Researcher: The target is small ribosomal subunit protein eS24 from Candidatus Methanollivieraceae: MNIEILEKRKNGLLGREEIRFRVEHDGATPKREEVVKKLVSILGAEEKLLILDSLKTGHGKREAMGYAKIYDDEETLKDVERIKEEGKDDVNK

The starting nanobody, numbered sequentially rather than by an antibody scheme, is: QVQLQESGGGLVQPGGSLRLSCAASGRFSSSDPMSWFRQAPGKEREFVAVARRGNRRAFYADSVQGRFTVSRDDAKNTVYLQMNSLKPEDTAVYYCAIVELRRDDALIFYWGQGTQVTVSS

A model of the two together, with the target as the first chain:
Amino acid sequence: MNIEILEKRKNGLLGREEIRFRVEHDGATPKREEVVKKLVSILGAEEKLLILDSLKTGHGKREAMGYAKIYDDEETLKDVERIKEEGKDDVNK
Amino acid sequence: QVQLQESGGGLVQPGGSLRLSCAASGRFSSSDPMSWFRQAPGKEREFVAVARRGNRRAFYADSVQGRFTVSRDDAKNTVYLQMNSLKPEDTAVYYCAIVELRRDDALIFYWGQGTQVTVSS
């Protein structure tokens, strides 16, 4: 499995880096855990600060397109990701 | 809905200081970042600083780093911007904003009315 980083963008408002990448693979779609471990190694990141947001494969292709987020710290990650998990209407607390 | 009211703007000499305040009311999450933006005449609105719940991590534009300090009082739903060593290029209308992250990753900005800061001899 090979990973190519396509884009890194700093989002200061949300306290994170936003990573777009491509995965080349030999067989079945890679497990998300395996992709996460490879990403943290390539980027020099801490696994606890990385969220793999999406990993999408094309029909019959040996590649997947991914989106990951690396937060500045664990508290920022909890604040931002908890909002996404808790609300059906995020204007309500 | 969210309502934001800025205060503390005014006229100050270069090298001077001002403290801006922004009180938030209405329906919003305490986890939403509270931020400051500014807009100089003829320019686009630009990011200045953002404060997070508990004052755990702040982020600043390069142009104000080391001179401005953002903080928030979570109990009062108020964000502050302490502006030191002010320069003429800091002259702008300063806007407070709450940034809401929607479940679909869309960002929703709730803006205040703005407060004028003028730095002039």

Modeller: Every structure and binding outcome here is computed, not measured.

Researcher: Is R53L, in the binder's CDR2, beneficial, detrimental or neutral?

Modeller: Predicted beneficial. The starting nanobody has no reliable pose, whereas L53 rests against the target's helical D79 and I83. Leucine plausibly suits the nonpolar I83 better than arginine does. This design becomes the template for further mutations.

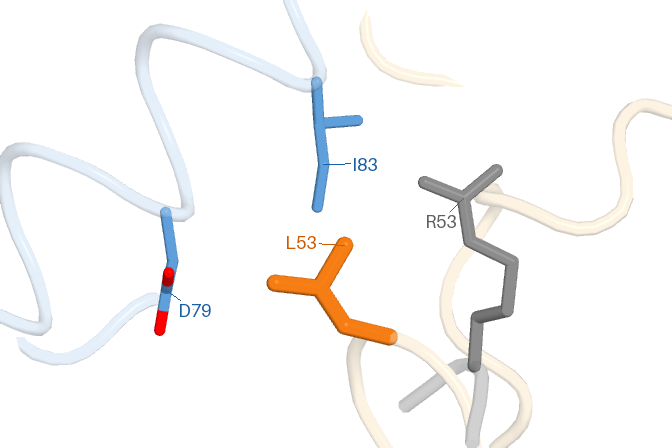
R53L near target D79 and I83, with the old binder laid onto the new pose, the old side chain gray, the new orange and target residues blue. Throughout, dashed lines are the polar contacts of just the one model drawn; only those that persist from model to model count as bonds in the text.

Researcher: Does S35L+L53N+R57D+R103M at least match the template?

Modeller: No, it is predicted to fall far short, with no dependable pose. In the template, S35 grazes target L13, L53 covers I83, R103 lies along target G87 and K88, and R57 forms salt bridges with target D73, E75 and D79. Aspartate could be repelled by those acids, but no mutation is isolated.

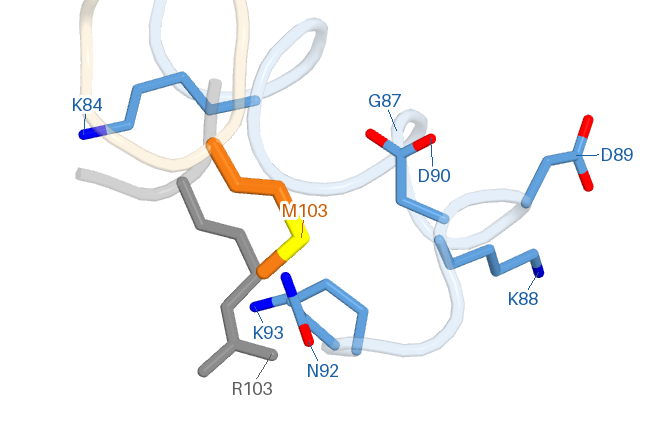
R103M with target G87, K88 and D89.

Researcher: How would the binder fare with R52F?

Modeller: Likely far better. R52 lies against the target's loop residue L14, while F52 settles on helical V80 and I83, a hydrophobic surface that should favor an aromatic ring. L53 leaves target D79, but binder R56 pairs with it, and binder P33 and F47 gain target I83 and G12 respectively. This is the new template.

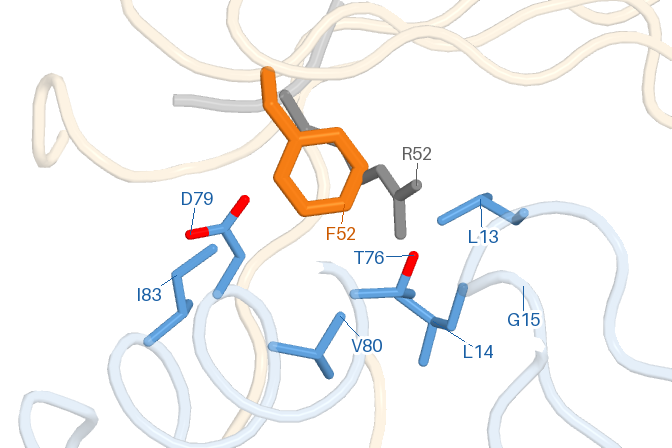
R52F with target L14, V80 and I83.

Researcher: What label fits S31R+P33L+R102S+I108Y?

Modeller: Strongly beneficial, by prediction. In CDR1, R31 forms a salt bridge with target E86, which serine only brushed, and L33 trades proline's contact with target I83 for L13. In CDR3, S102 gives up arginine's contact with target K88, while Y108 reaches target V91, where isoleucine had no lasting partner. F52's contact with V80 and R56's salt bridge disappear. Added charge pairing and nonpolar contact may explain the gain, though the credit is shared. All four mutations join the template.

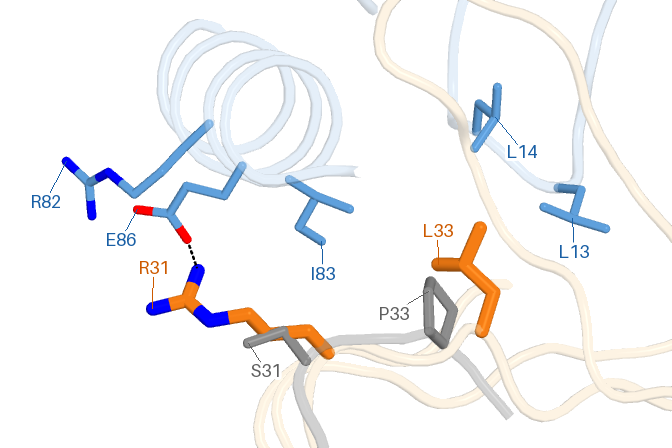
S31R and P33L with target L13, I83 and E86.

Researcher: Is D105F at least as good as that template?

Modeller: No, it is predicted to be much worse, and no convincing pose remains. The binder's D105, in CDR3, forms salt bridges with R16 and K69 on the target's strands, hydrogen-bonds to Y67 and touches K84. Despite the nearby target acids E18, D53 and E81, this site appears to want a carboxylate, whose bonds phenylalanine cannot replace.

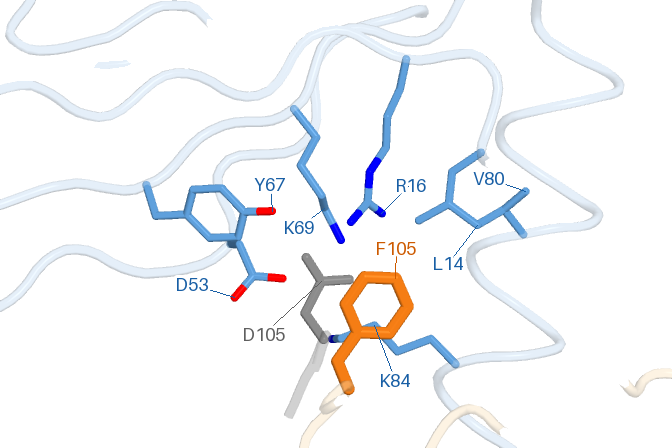
D105F laid onto the earlier design's pose, with target R16, Y67 and K69.

Researcher: What if the binder carries L33F+V50S+L101E+D105W?

Modeller: Likely far worse, again without a trustworthy pose. In the template, L33 and V50 sit against target L13, and L101 against target I83 and K84. Serine and glutamate make two of those positions polar, while tryptophan removes D105's charge. Any of the changes could contribute.

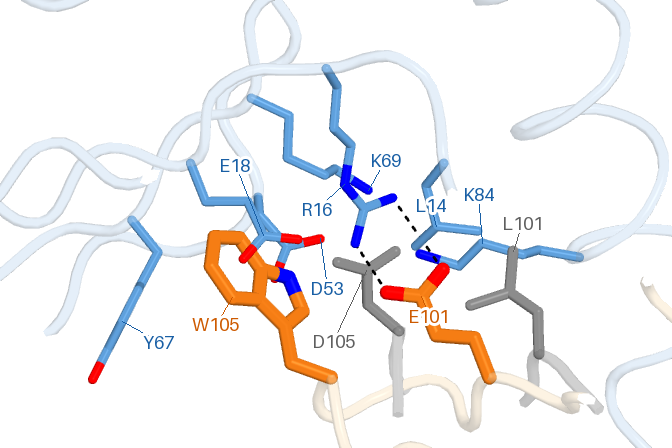
D105W and L101E with target R16, K69 and K84.

Researcher: How would you classify L101I+R103H+D105N+Y108R?

Modeller: Strongly detrimental in the prediction. I101 keeps leucine's partners, but H103 loses arginine's salt bridge to target D89, and R108 lets go of target V91. N105 hydrogen-bonds to target D53 and K69, yet cannot form aspartate's salt bridges. The missing charge pairs are plausible causes.

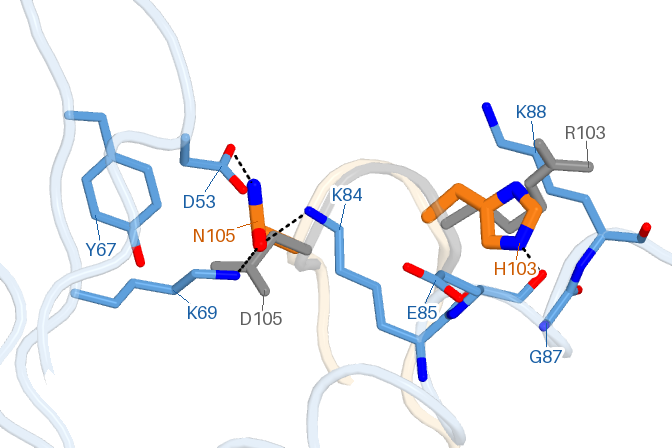
D105N and R103H with target D53, K69, G87 and K88.

Researcher: Does L33V hold the template's level?

Modeller: No, its predicted binding is far poorer. Leucine reaches target L13, whereas the shorter valine only skims I83. Binder F59 also loses target L14 and G15, and new contacts elsewhere do not compensate. Hydrophobicity alone seems insufficient here; reach and shape probably matter.

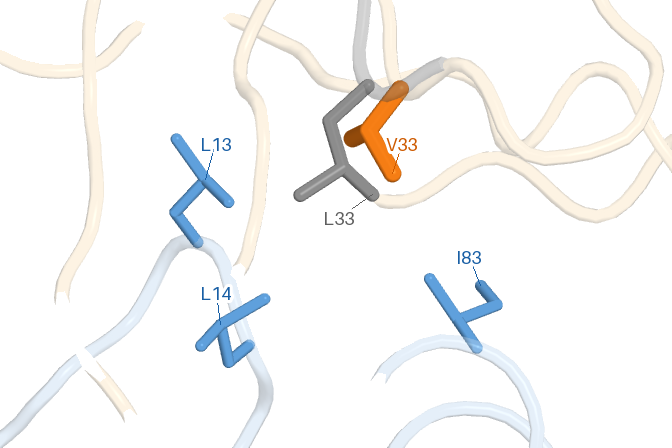
L33V with target L13, L14 and I83.

Researcher: How would F59N+V99L+D104Y+F109W compare?

Modeller: Likely much worse. N59 replaces the ring's contacts with target L14, G15 and T76 by a hydrogen bond to L13's backbone. Y104 removes a negative charge near target D90 and touches D89. L99 retains target L13 and W109 moves onto it, but binder L33 loses it. Lost nonpolar contact or crowding around L13 may be responsible.

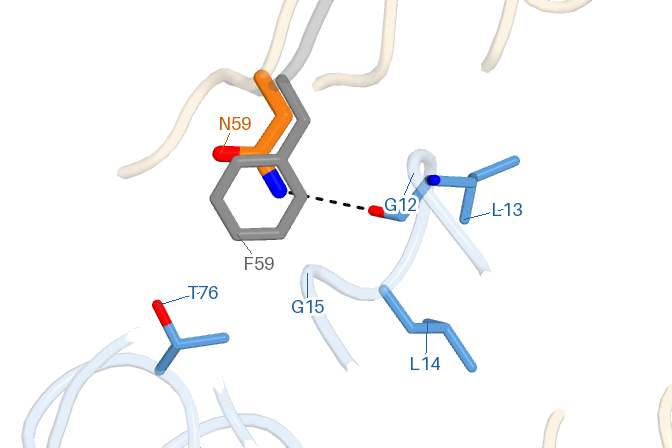
F59N with target L13, L14, G15 and T76.

Researcher: Does R57T+S102R+D105S+L107I help, hurt or change nothing?

Modeller: It is predicted to hurt greatly. T57 loses arginine's salt bridge to target D79 and hydrogen bond to T76. S105 hydrogen-bonds to target D53 but surrenders both salt bridges. I107 only grazes target L14, where leucine sits snugly, and R102 adds little. Weakened charge pairing at two sites is a plausible explanation.

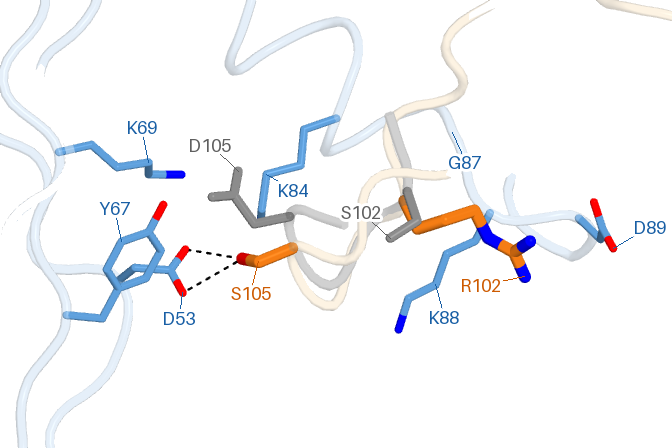
D105S and S102R with target D53, K69, K84 and D89.

Researcher: Does R31N keep up with the template?

Modeller: No, it is predicted to fall short. Asparagine hydrogen-bonds to target R82 and E86, but arginine's salt bridge with E86 is gone, and binder L33 and V99 both slip off target L13. Neutral hydrogen bonds appear an incomplete substitute for the charge pair.

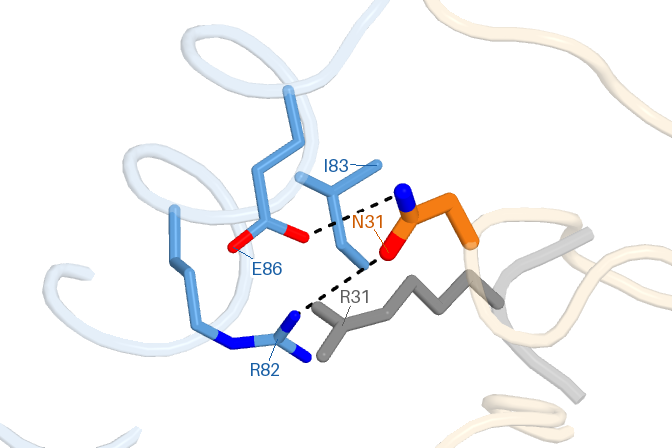
R31N with target R82, I83 and E86.

Researcher: What would F109P, in CDR3, do?

Modeller: Likely worsen binding. F109 only brushes target L13, and proline makes no consistent contact, so the contacts explain little. Proline's restricted backbone might disturb the shape of CDR3.

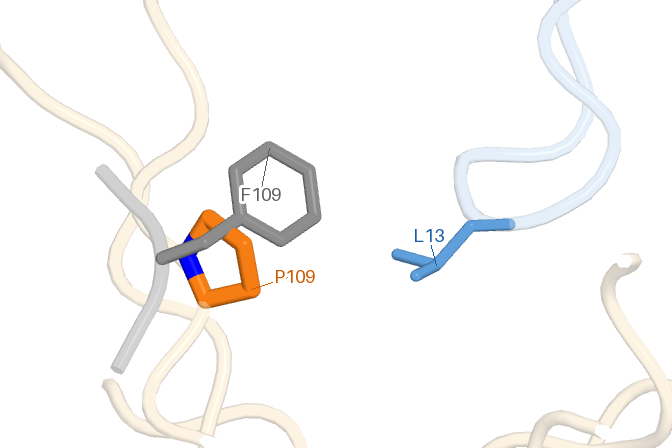
F109P with target L13.

Researcher: Which label does F59L get?

Modeller: Neutral, as predicted. Leucine keeps target L14 while giving up the ring's contacts with G15 and T76, which suggests L14 is this CDR2 position's main partner. The template retains F59.

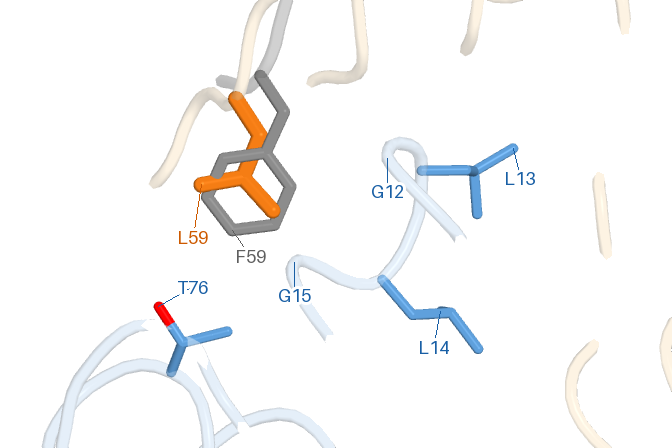
F59L with target L14, G15 and T76.

Researcher: Does R31W equal or beat the template?

Modeller: No, it is modelled as worse. Tryptophan merely skims target R82, I83 and E86, and binder L33 again loses target L13. As with asparagine, the E86 salt bridge disappears, so positive charge seems more useful here than bulk.

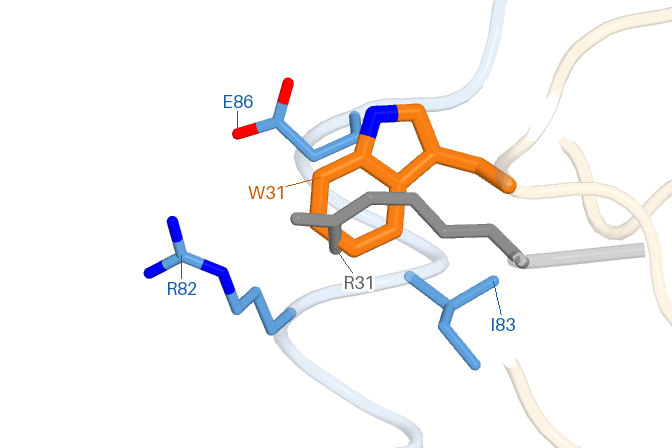
R31W with target R82, I83 and E86.

Researcher: How would the binder do with F52V+L53A+D104I+Y108W?

Modeller: Likely worse. The smaller V52 has little contact with target I83, and A53 leaves target D79. I104 drops the charge near target D90 but finds no partner, while W108 keeps target V91 and adds N92. Binder R31 also loses its salt bridge. Thinner coverage of the helix may outweigh any gains.

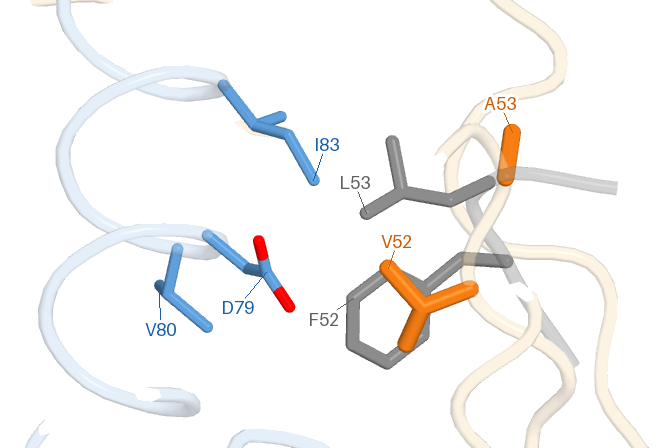
F52V and L53A with target D79, V80 and I83.

Researcher: What is the verdict on L33P+L53R+S102R+Y108I?

Modeller: A large predicted loss, with a shifted pose. All four restore starting residues. P33 moves from target L13 to I83, R53 and I108 lose target D79 and V91 respectively, and R102, like serine, only grazes target K84. Binder L101 also leaves I83, so reduced nonpolar packing may underlie the decline.

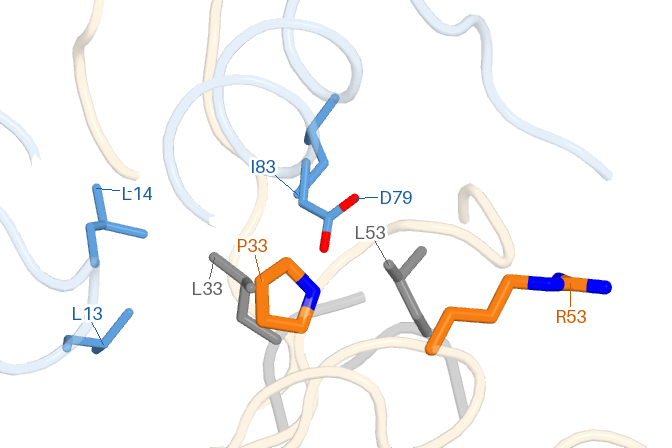
L33P and L53R with target L13, D79 and I83.

Researcher: Does R103H on its own meet the template's standard?

Modeller: No, it is expected to fall well below. Arginine stretches along target E85, G87, K88 and D89, forming a salt bridge with D89. Histidine, shorter and mostly uncharged, retains only K88. Even with a new salt bridge between binder R31 and target D90, arginine's length and charge appear hard to replace.

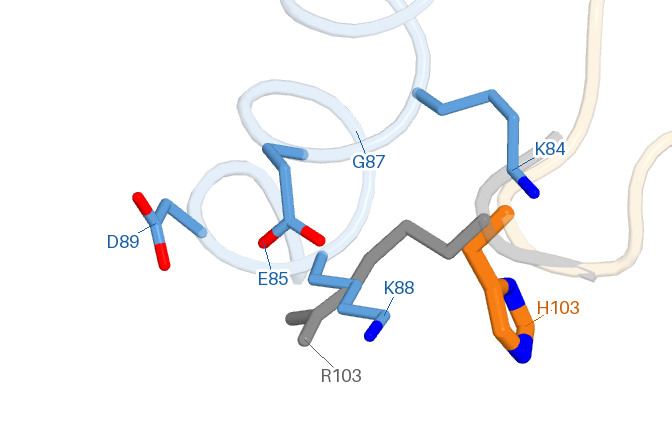
R103H with target E85, G87, K88 and D89.

Researcher: And if the binder carries L107Y?

Modeller: Likely far worse. Leucine in this CDR3 position nestles against target L14, whereas tyrosine only brushes N11 and L14, and binder L33 loses target L13. Binder D105 gains a salt bridge to target K84, but the larger ring probably fits poorly beside this loop.

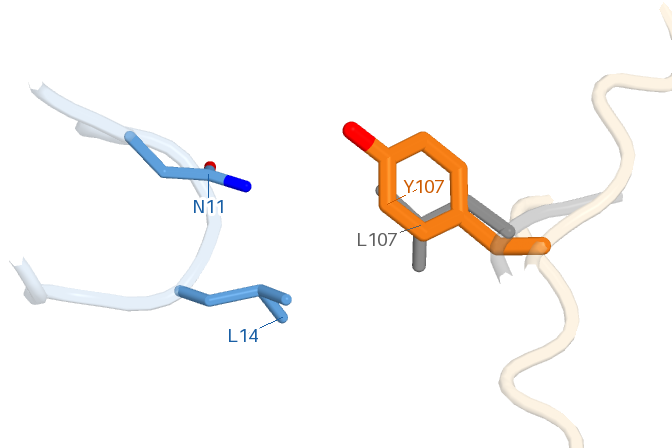
L107Y with target N11 and L14.

Researcher: Is L33Y+L53I+R103N+Y108F a gain, a loss or neither?

Modeller: A large loss, according to the prediction. Y33 spreads across target L13, L14 and I83, but I53 leaves target D79, F108 loses target V91, and binder L101 comes off I83. N103 hydrogen-bonds to the backbone of target K88 while losing the D89 salt bridge. That echoes R103H, though the other mutations may contribute.

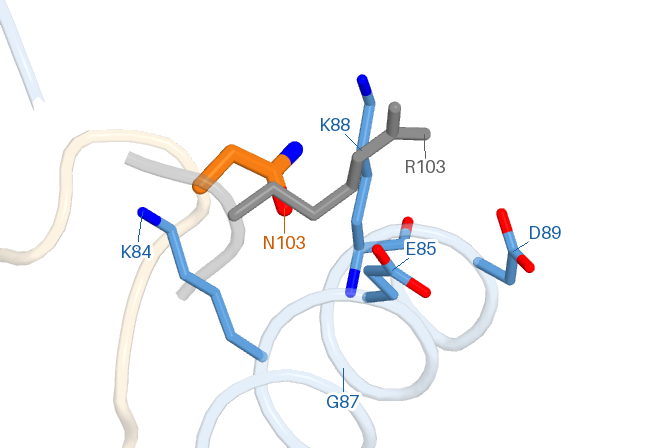
R103N with target E85, K88 and D89.

Researcher: Which design is best overall?

Modeller: The template carrying S31R+P33L+R52F+R53L+R102S+I108Y, which has a confident modelled interface and is predicted to bind far better than the start: QVQLQESGGGLVQPGGSLRLSCAASGRFSSRDLMSWFRQAPGKEREFVAVAFLGNRRAFYADSVQGRFTVSRDDAKNTVYLQMNSLKPEDTAVYYCAIVELSRDDALYFYWGQGTQVTVSS

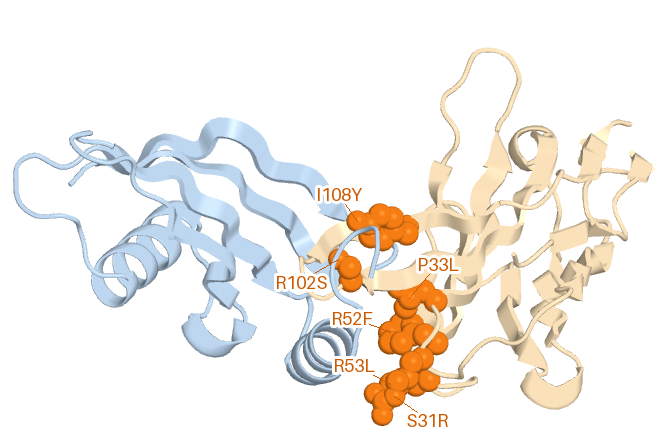
The whole final complex, with the target pale blue, the binder pale orange and side chains that differ from the start as orange spheres.

Researcher: What does this target want from a binder?

Modeller: The predictions favor well-fitted hydrophobic side chains on two patches. On the target's L13–L14 loop, binder L33, V50, V99 and framework F37 and F47 gather around L13, while L107 and either phenylalanine or leucine at 59 cover L14. On the target's helix, binder F52 and L101 meet I83, and L53 meets D79.

They also favor complementary charges: binder D105 against target R16 and K69, R103 against D89, and R31 against E86. Binder R57 on target D79 and Y108 on target V91 look useful too, though neither is changed alone.

They disfavor removing those charges, shortening L33, putting tyrosine at 107 or proline at 109, and restoring arginine at 52 or 53. Extra contacts elsewhere do not make up for such changes in these designs.